Learning to design a nanobody against TonB

The target is the energy transducer TonB from Hymenobacter: MPVLQGGIVALRCLLYQNNQLGQPESGYPTGIVFVGFIIDTTGLVRDARILRGLHPALNTEALRLANLLNGRFMPARNNNRPVAVSFTLPVHFPALAPAGRKQQKRCASSFTANTR

The starting nanobody, numbered sequentially along its chain: QVQLVESGGGPVEAGGSLRLSCAASGRTFDDYAIAWFRQAPGKEREFLSVLLWRFGPTSIADSVKGRFTMSRDPAKITVYLQMNGLKPEDTAVYYCAAIEPPFGFVSLSPSGYSDWGQGTQVTVSS

Computed backbone of the complex, before any changes:
Amino acid sequence: MPVLQGGIVALRCLLYQNNQLGQPESGYPTGIVFVGFIIDTTGLVRDARILRGLHPALNTEALRLANLLNGRFMPARNNNRPVAVSFTLPVHFPALAPAGRKQQKRCASSFTANTR
Amino acid sequence: QVQLVESGGGPVEAGGSLRLSCAASGRTFDDYAIAWFRQAPGKEREFLSVLLWRFGPTSIADSVKGRFTMSRDPAKITVYLQMNGLKPEDTAVYYCAAIEPPFGFVSLSPSGYSDWGQGTQVTVSS
């Protein structure tokens, strides 16, 4: 398994905080765009593409969000050798807020502490 | 778990085509990934392509891109590997493998798969 820095919570935070079309008033359809990409043997995100789209603008935003994950993975390993994996990322429209005020607070803390 | 049975292998002349089938059976399949691998004599199993049942094909190895195409038939619960432009170096036992991927991660390594077919031999003569 690849290791995302900050785990699933960091992933949800990144998607929520950065989704430029994630508000309900956008006029776009609601639902999930599924983006597929490779996490290569060095942990880089490659070959991001739409597996199941919703609307051209939402698809473009979902691809942008997926590419923001570049550099945030440690590669998966098998017998101490790095291996590539495929990942399927669900991107919600409207954006899913992290559950509870405590987790939303952690989102702000996690990103500002690690990426200045 | 799923049961997997490959078929469609055999002898073929260089430049020719074959379509391999992998018939699946089991209770739940919608969340499965199915992959094709091959193993040439004296070599490790090589990843060829992977398909997520719900979404369709997701990745294909550079070594076969443009020549091999993976697809599925939901009615028959079967995946296919269409192999065109076959070369003697494509001679191998071809395997399908399946996994219910945790959290949407699917390995491109053989160790990431829990269910394997018995394999089907493809032999490409010059």

All structures and binding changes here come from computer predictions, not from measurements.

Would the V106G/S107N variant be predicted to bind better or worse than the starting design?

Result: Far worse, with no reliable pose. In the binder's CDR3 loop, Val106 pairs its backbone with target strand residue Ser86, while Ser107 only brushes the target's Val83 to Val85. Glycine can still make that hydrogen bond, but its flexibility may loosen the pairing.

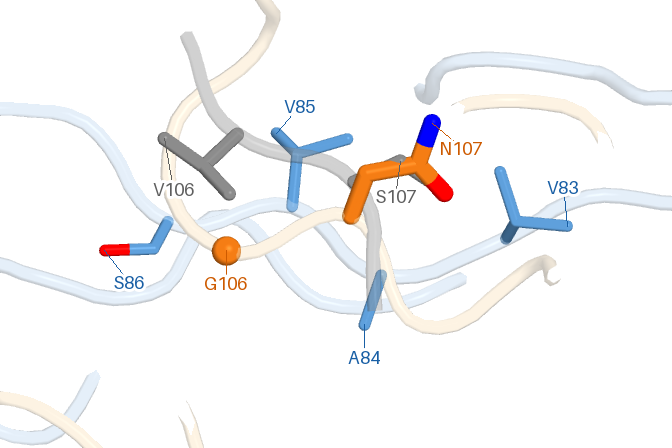
V106G/S107N overlaid on the earlier pose by target Val83 to Ser86, with old side chains gray, new ones orange and target residues blue. Dashes in these pictures mark polar contacts in a single prediction; the text counts only contacts that most of the models share.

If V50I/F103M/G104N/F105A is made, do you expect a stronger or weaker binder?

Result: Stronger, in the prediction, making this the best design so far. Asn104 keeps glycine's backbone bond to target Thr88, adds a side-chain hydrogen bond to that residue's backbone and rests on target Phe87. Ala105 retains the target's Pro2 and Phe87 but loses Met1 and Ile39. Met103 still meets target Met1, Ile50 grazes target Ser86, and binder Ser59 now reaches target Ile38. Asn104's extra bond plausibly helps, though no mutation is tested alone.

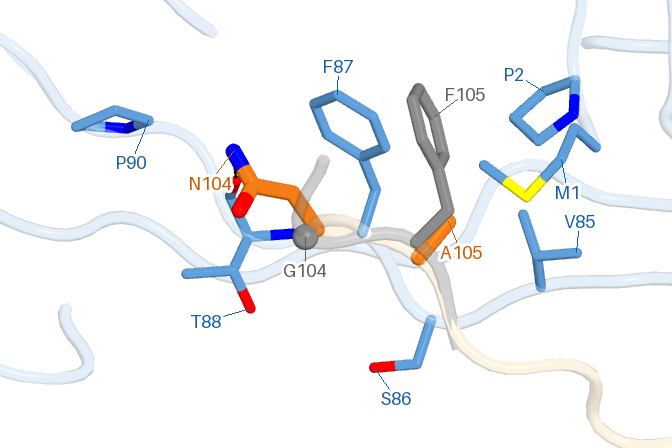
G104N and F105A near target Met1, Pro2, Phe87 and Thr88.

Is modelled complex formation favored or disfavored by F55I/S107D?

Result: Strongly disfavored. Phe55, in the binder's CDR2, spreads its ring across the target's Phe34, Leu51, Arg52 and Thr88; the smaller isoleucine reaches only the first two. Asp107 gains a hydrogen bond to target Asn78 and contact with target Val83, which binder Ser109 loses. The gains apparently cannot offset the lost packing.

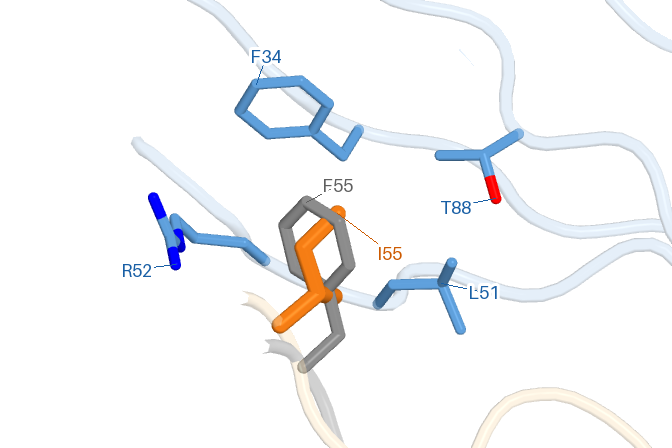
F55I among target Phe34, Leu51, Arg52 and Thr88.

Would L52Y/S59Y/A105Y/L108G improve or worsen predicted binding relative to the best design so far?

Result: Worsen it greatly, leaving no dependable pose. Binder Leu108 lies against the target's Ile38, Ala84 and Val85, and glycine removes that hydrophobic side chain. Three bulky tyrosines also arrive, replacing binder Leu52 near target Leu51, Ser59 on target Ile38 and Ala105 on target Pro2 and Phe87. Lost packing or crowding could be responsible.

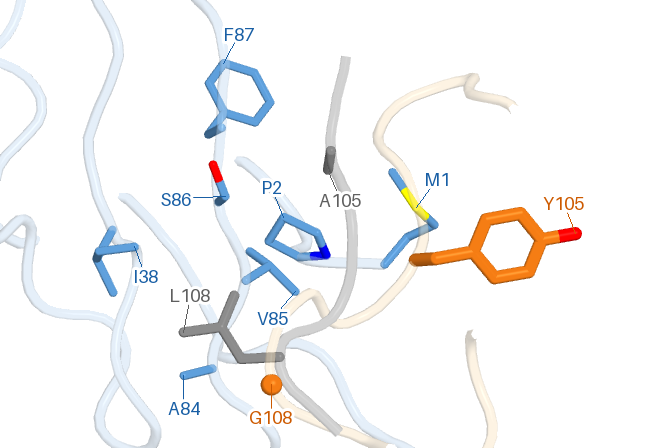
A105Y and L108G overlaid on the earlier pose near target Pro2, Ile38, Ala84, Val85 and Phe87.

With R54G/V106L, would you call the modelled binder stronger or weaker?

Result: Much weaker, and it finds no convincing placement. Binder Arg54 has a backbone hydrogen bond with target Arg52, although their positive charges sit close. Glycine removes that repulsion but may slacken CDR2. Leucine, like glycine earlier, lacks the beta branching of Val106, which may help hold the backbone extended against target Ser86.

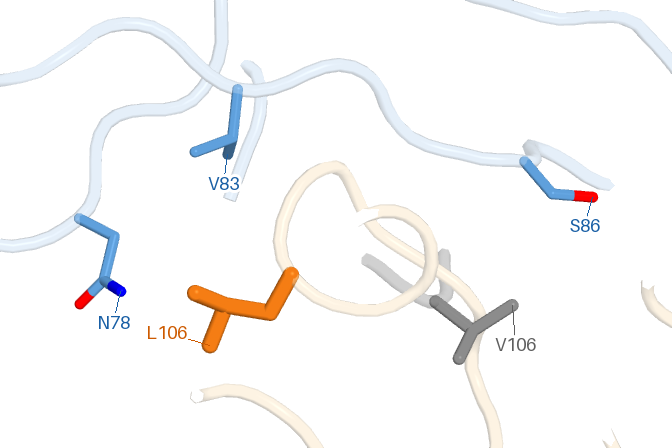
V106L overlaid on the earlier pose near target Asn78, Val83 and Ser86.

Does the prediction favor or disfavor the complex after P102F/S109D?

Result: It favors it, and both mutations are kept. Binder Pro102 has no lasting contact, whereas Phe102 settles against the hydrophobic Met1 of the target. Asp109 touches target Val83 as serine does, and Ala105 loses target Phe87. The new aromatic contact may help; the contacts reveal no advantage for aspartate.

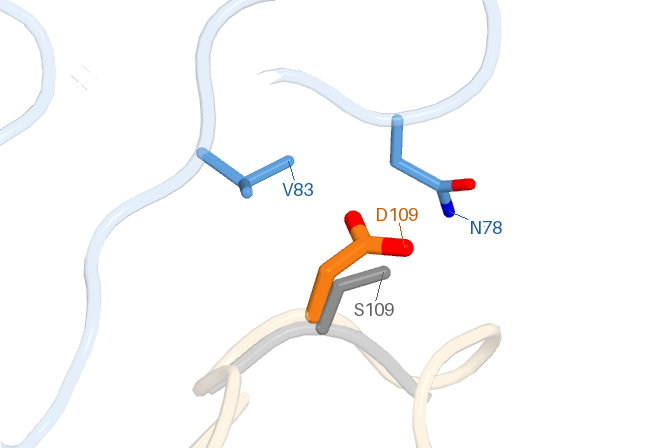
S109D beside target Asn78 and Val83.

Is the R54I/S111R variant expected to bind better or worse?

Result: Far worse, with no trustworthy pose. Binder Ser111 hydrogen-bonds to Asn78 in a target loop, and a long, charged arginine may not fit that close polar contact. Isoleucine also replaces binder Arg54 beside target Arg52, so either mutation could be the cause.

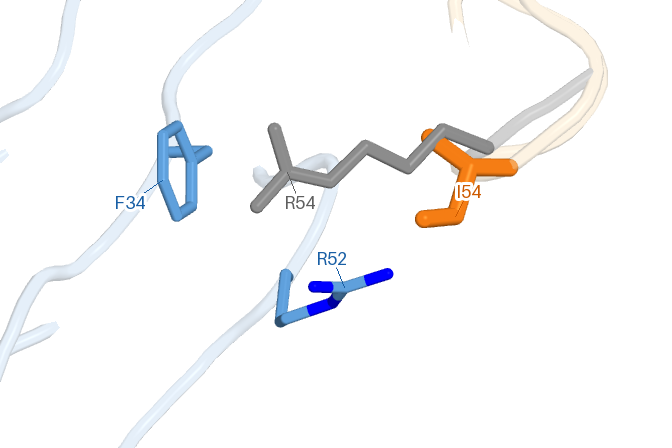
R54I overlaid on the earlier pose near target Phe34 and Arg52.

If F102W/N104L is made, is the predicted binder stronger or weaker?

Result: Much weaker; the model cannot place it reliably. Leucine is about the size of binder Asn104, but its side chain cannot hydrogen-bond to the backbone of target Thr88. Tryptophan may also be too large where Phe102 meets target Met1.

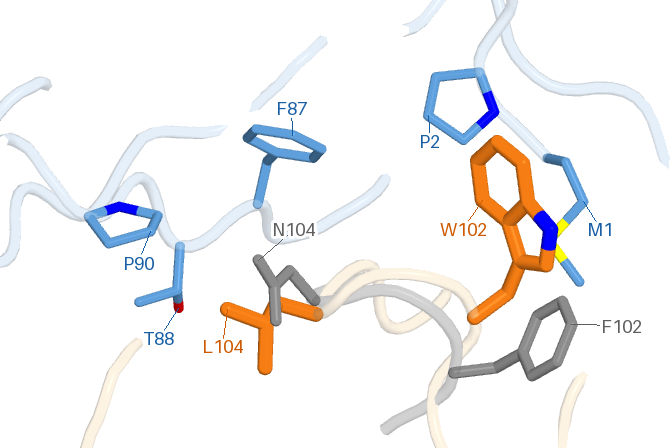
F102W and N104L near target Met1, Pro2, Phe87 and Thr88.

Is computed complex formation favored or disfavored by S107V/D109H?

Result: Heavily disfavored, without a settled pose. Binder Ser107 skims the target's Val83 to Val85, and Asp109 rests on Val83. Both replacements are bulkier and flank Leu108, so they might disturb its seating, but these light contacts do not explain so large a drop.

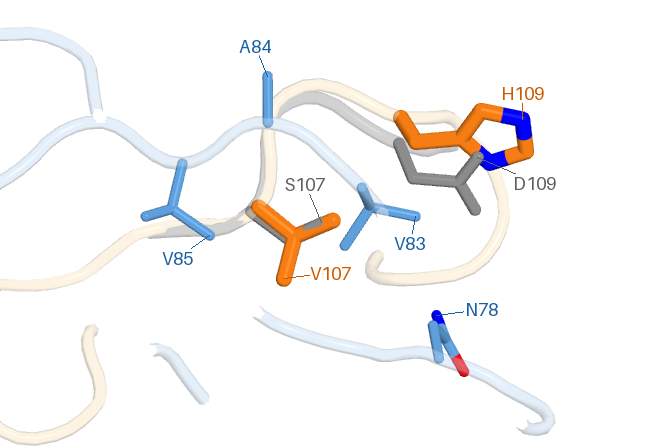
S107V and D109H near target Asn78, Val83, Ala84 and Val85.

Would A105F/V106G be predicted to bind better or worse than the best design so far?

Result: Far worse, with no credible pose. Binder Ala105 touches target Pro2, and phenylalanine there simply restores the starting residue. Suspicion therefore falls on Gly106, which again may leave the backbone facing target Ser86 too flexible.

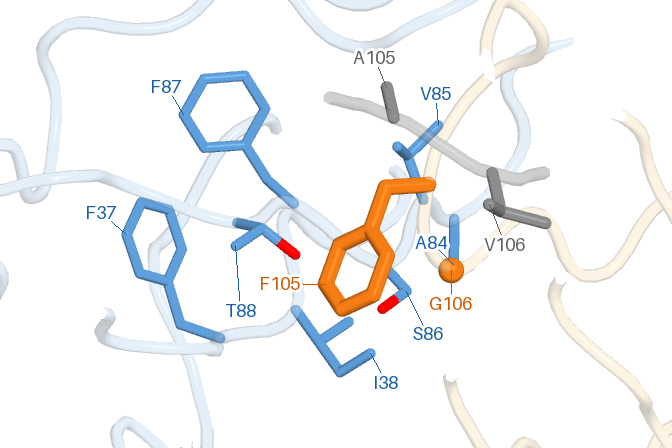
A105F/V106G overlaid on the earlier pose by the target's Ala84 to Thr88.

Do you expect F55Y/D109V to give a stronger or weaker binder?

Result: Weaker in the model. Tyr55 keeps the target's Phe34, Leu51 and Arg52 but loses Thr88, suggesting that the added hydroxyl shifts the ring. Val109 maintains contact with target Val83 while giving up aspartate's charge.

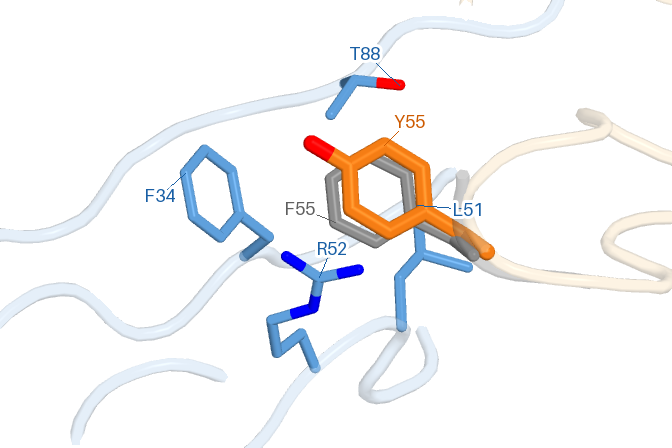
F55Y among target Phe34, Leu51, Arg52 and Thr88.

Does F55E/S107D/D109N/S111Q favor or disfavor the predicted complex?

Result: It sharply disfavors it, and no reliable pose emerges. Glutamate replaces binder Phe55 with a charge on a largely hydrophobic patch, probably a poor trade even with target Arg52 nearby. Gln111 lengthens the side chain that bonds to target Asn78, while Asp107 and Asn109 move a charge around target Val83.

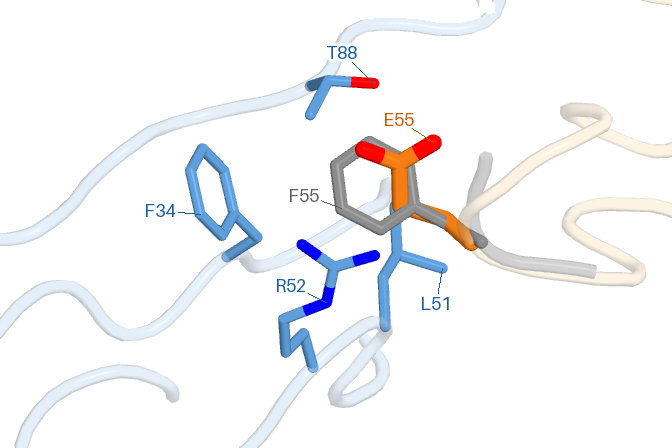
F55E overlaid on the earlier pose among target Phe34, Leu51, Arg52 and Thr88.

Should the F55Y/D109N variant bind better or worse, by prediction?

Result: Worse. Tyr55 again misses target Thr88, and Asn109 stays on target Val83. Binder Leu108 gains target Ser86, while binder Arg54 loses its bond to target Arg52. The repeat points toward tyrosine, but both Tyr55 variants also remove Asp109.

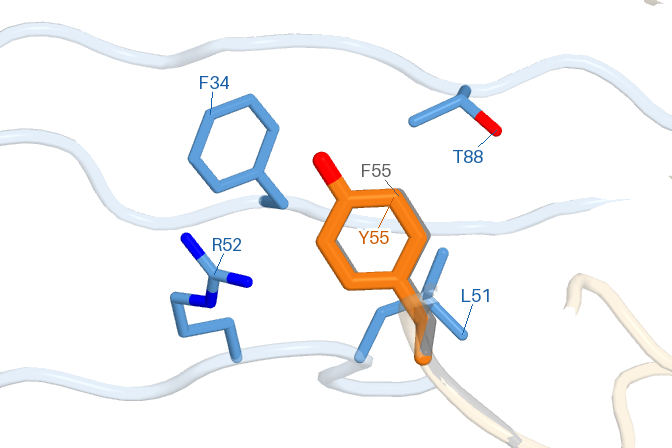
F55Y beside target Phe34, Leu51, Arg52 and Thr88.

If T58L/A105F is made, would you call the computed binder stronger or weaker?

Result: Stronger, and it becomes the best design so far. Binder position 58 shifts from target Leu51 to Gly36 and Arg49, where glycine's missing side chain may leave room for leucine. Phe105 trades target Pro2 for the aromatic Phe87. Binder Ser59 gains a hydrogen bond to target Asp47 and Leu108 adds target Ser86, though Arg54 loses its bond to target Arg52. Phe105's success in this company strengthens the case against Gly106.

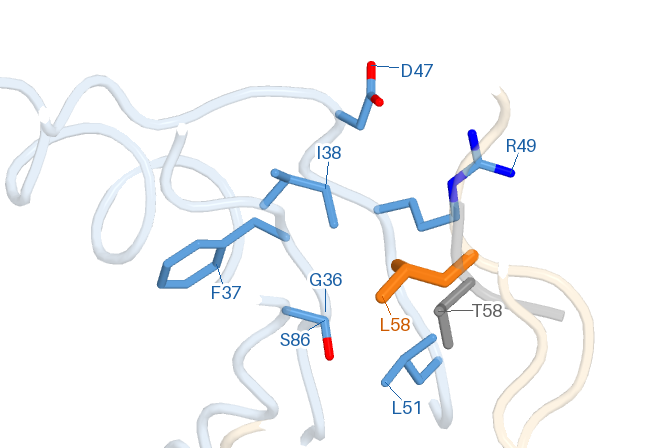
T58L near target Gly36, Ile38, Asp47, Arg49 and Leu51.

Is the modelled complex favored or disfavored by P57L/S111R?

Result: Strongly disfavored, with no dependable placement. Binder Pro57 only grazes target Arg49, but its rigid ring may shape CDR2. Arginine once more replaces Ser111, the hydrogen-bond partner of target Asn78, and would bring a positive charge toward target Arg81.

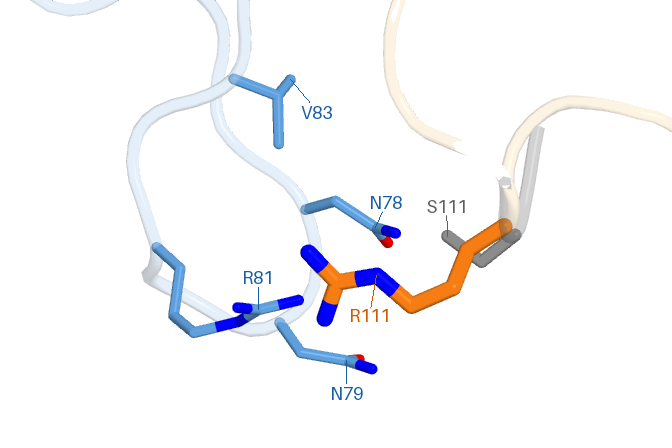
S111R overlaid on the earlier pose near target Asn78, Asn79, Arg81 and Val83.

Would R54I/S111R, made on the present design, be predicted to bind better or worse?

Result: Far worse again, with no convincing pose. Binder Arg54 now has no persistent target contact to lose. That may implicate the replacement of Ser111 at target Asn78, though an indirect role for Arg54 remains possible.

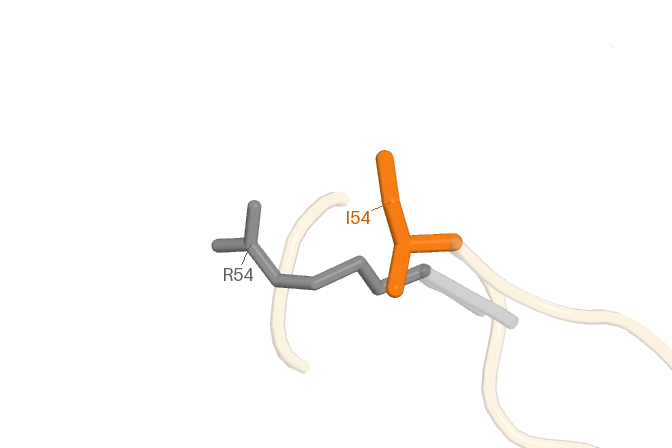
R54I overlaid on the earlier pose, with no target residue near enough to draw.

With I50V/R54I, do you expect a stronger or weaker binder?

Result: Much weaker in the prediction, even with Ser111 intact. Val50 loses a faint touch on target Ser86, and Ile54 just brushes target Arg52. Three other binder contacts disappear: Leu58 with target Arg49, Ser59's bond to target Asp47, and Leu108 with target Ser86. Positions 50 and 54 may thus support the loops from behind the interface.

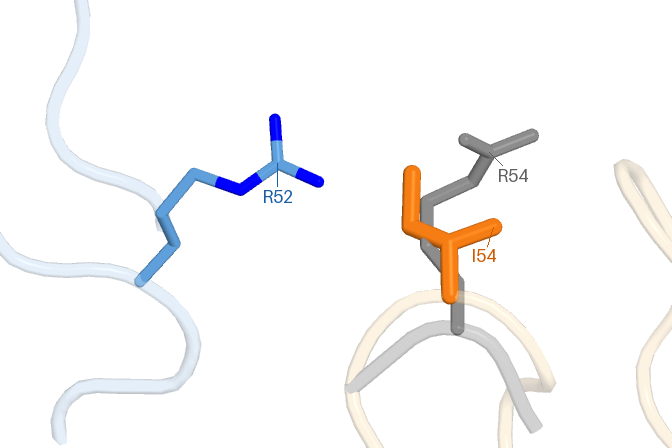
R54I beside target Arg52.

Is predicted complex formation favored or disfavored by P57R/V106P?

Result: Greatly disfavored, with no trustworthy pose. Proline lacks a backbone NH, so at binder position 106 it probably disrupts pairing with target Ser86. Arginine replaces the rigid binder Pro57 and adds positive charge near the target's Arg49 and Arg52.

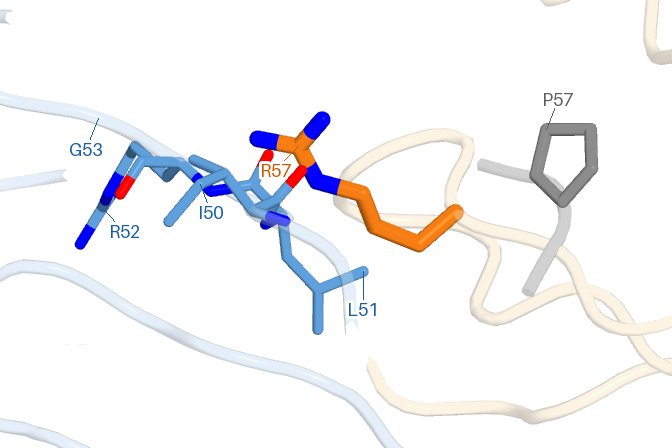
P57R overlaid on the earlier pose near target Ile50, Leu51, Arg52 and Gly53.

The best design overall comes from the T58L/A105F step and is predicted to bind far better than the start, with a confidently modelled interface. It carries V50I/T58L/P102F/F103M/G104N/S109D, with position 105 back to phenylalanine.

Its sequence is: QVQLVESGGGPVEAGGSLRLSCAASGRTFDDYAIAWFRQAPGKEREFLSILLWRFGPLSIADSVKGRFTMSRDPAKITVYLQMNGLKPEDTAVYYCAAIEPFMNFVSLDPSGYSDWGQGTQVTVSS

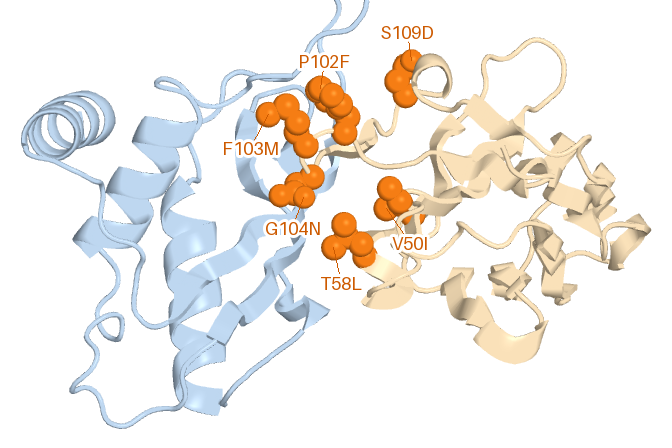
The final complex, with the target pale blue, the binder pale orange and side chains changed from the start as orange spheres.

For this target, the predictions favor a CDR3 that pairs like a strand, with the backbones of binder Asn104, Val106 and Leu108 bonded to target Thr88, Ser86 and Ala84. They favor a polar side chain at 104 that also reaches Thr88's backbone, a ring at 105 on target Phe87, valine at 106, and leucine at 108 on target Ile38 and Val85. Asp109 on target Val83 and a small Ser111 bonded to target Asn78 complete this side.

In CDR2, they favor Phe55 across the target's Phe34, Leu51, Arg52 and Thr88, Leu58 over target Gly36, and Ser59 bonded to target Asp47.

Because mutations always come in groups, the warnings are inferences. The predictions argue against glycine, leucine or proline at binder position 106, glycine at 108, longer side chains at 111, and replacing Phe55 or Ser107. They also favor keeping binder Arg54 and Pro57, although neither makes much contact in the final complex.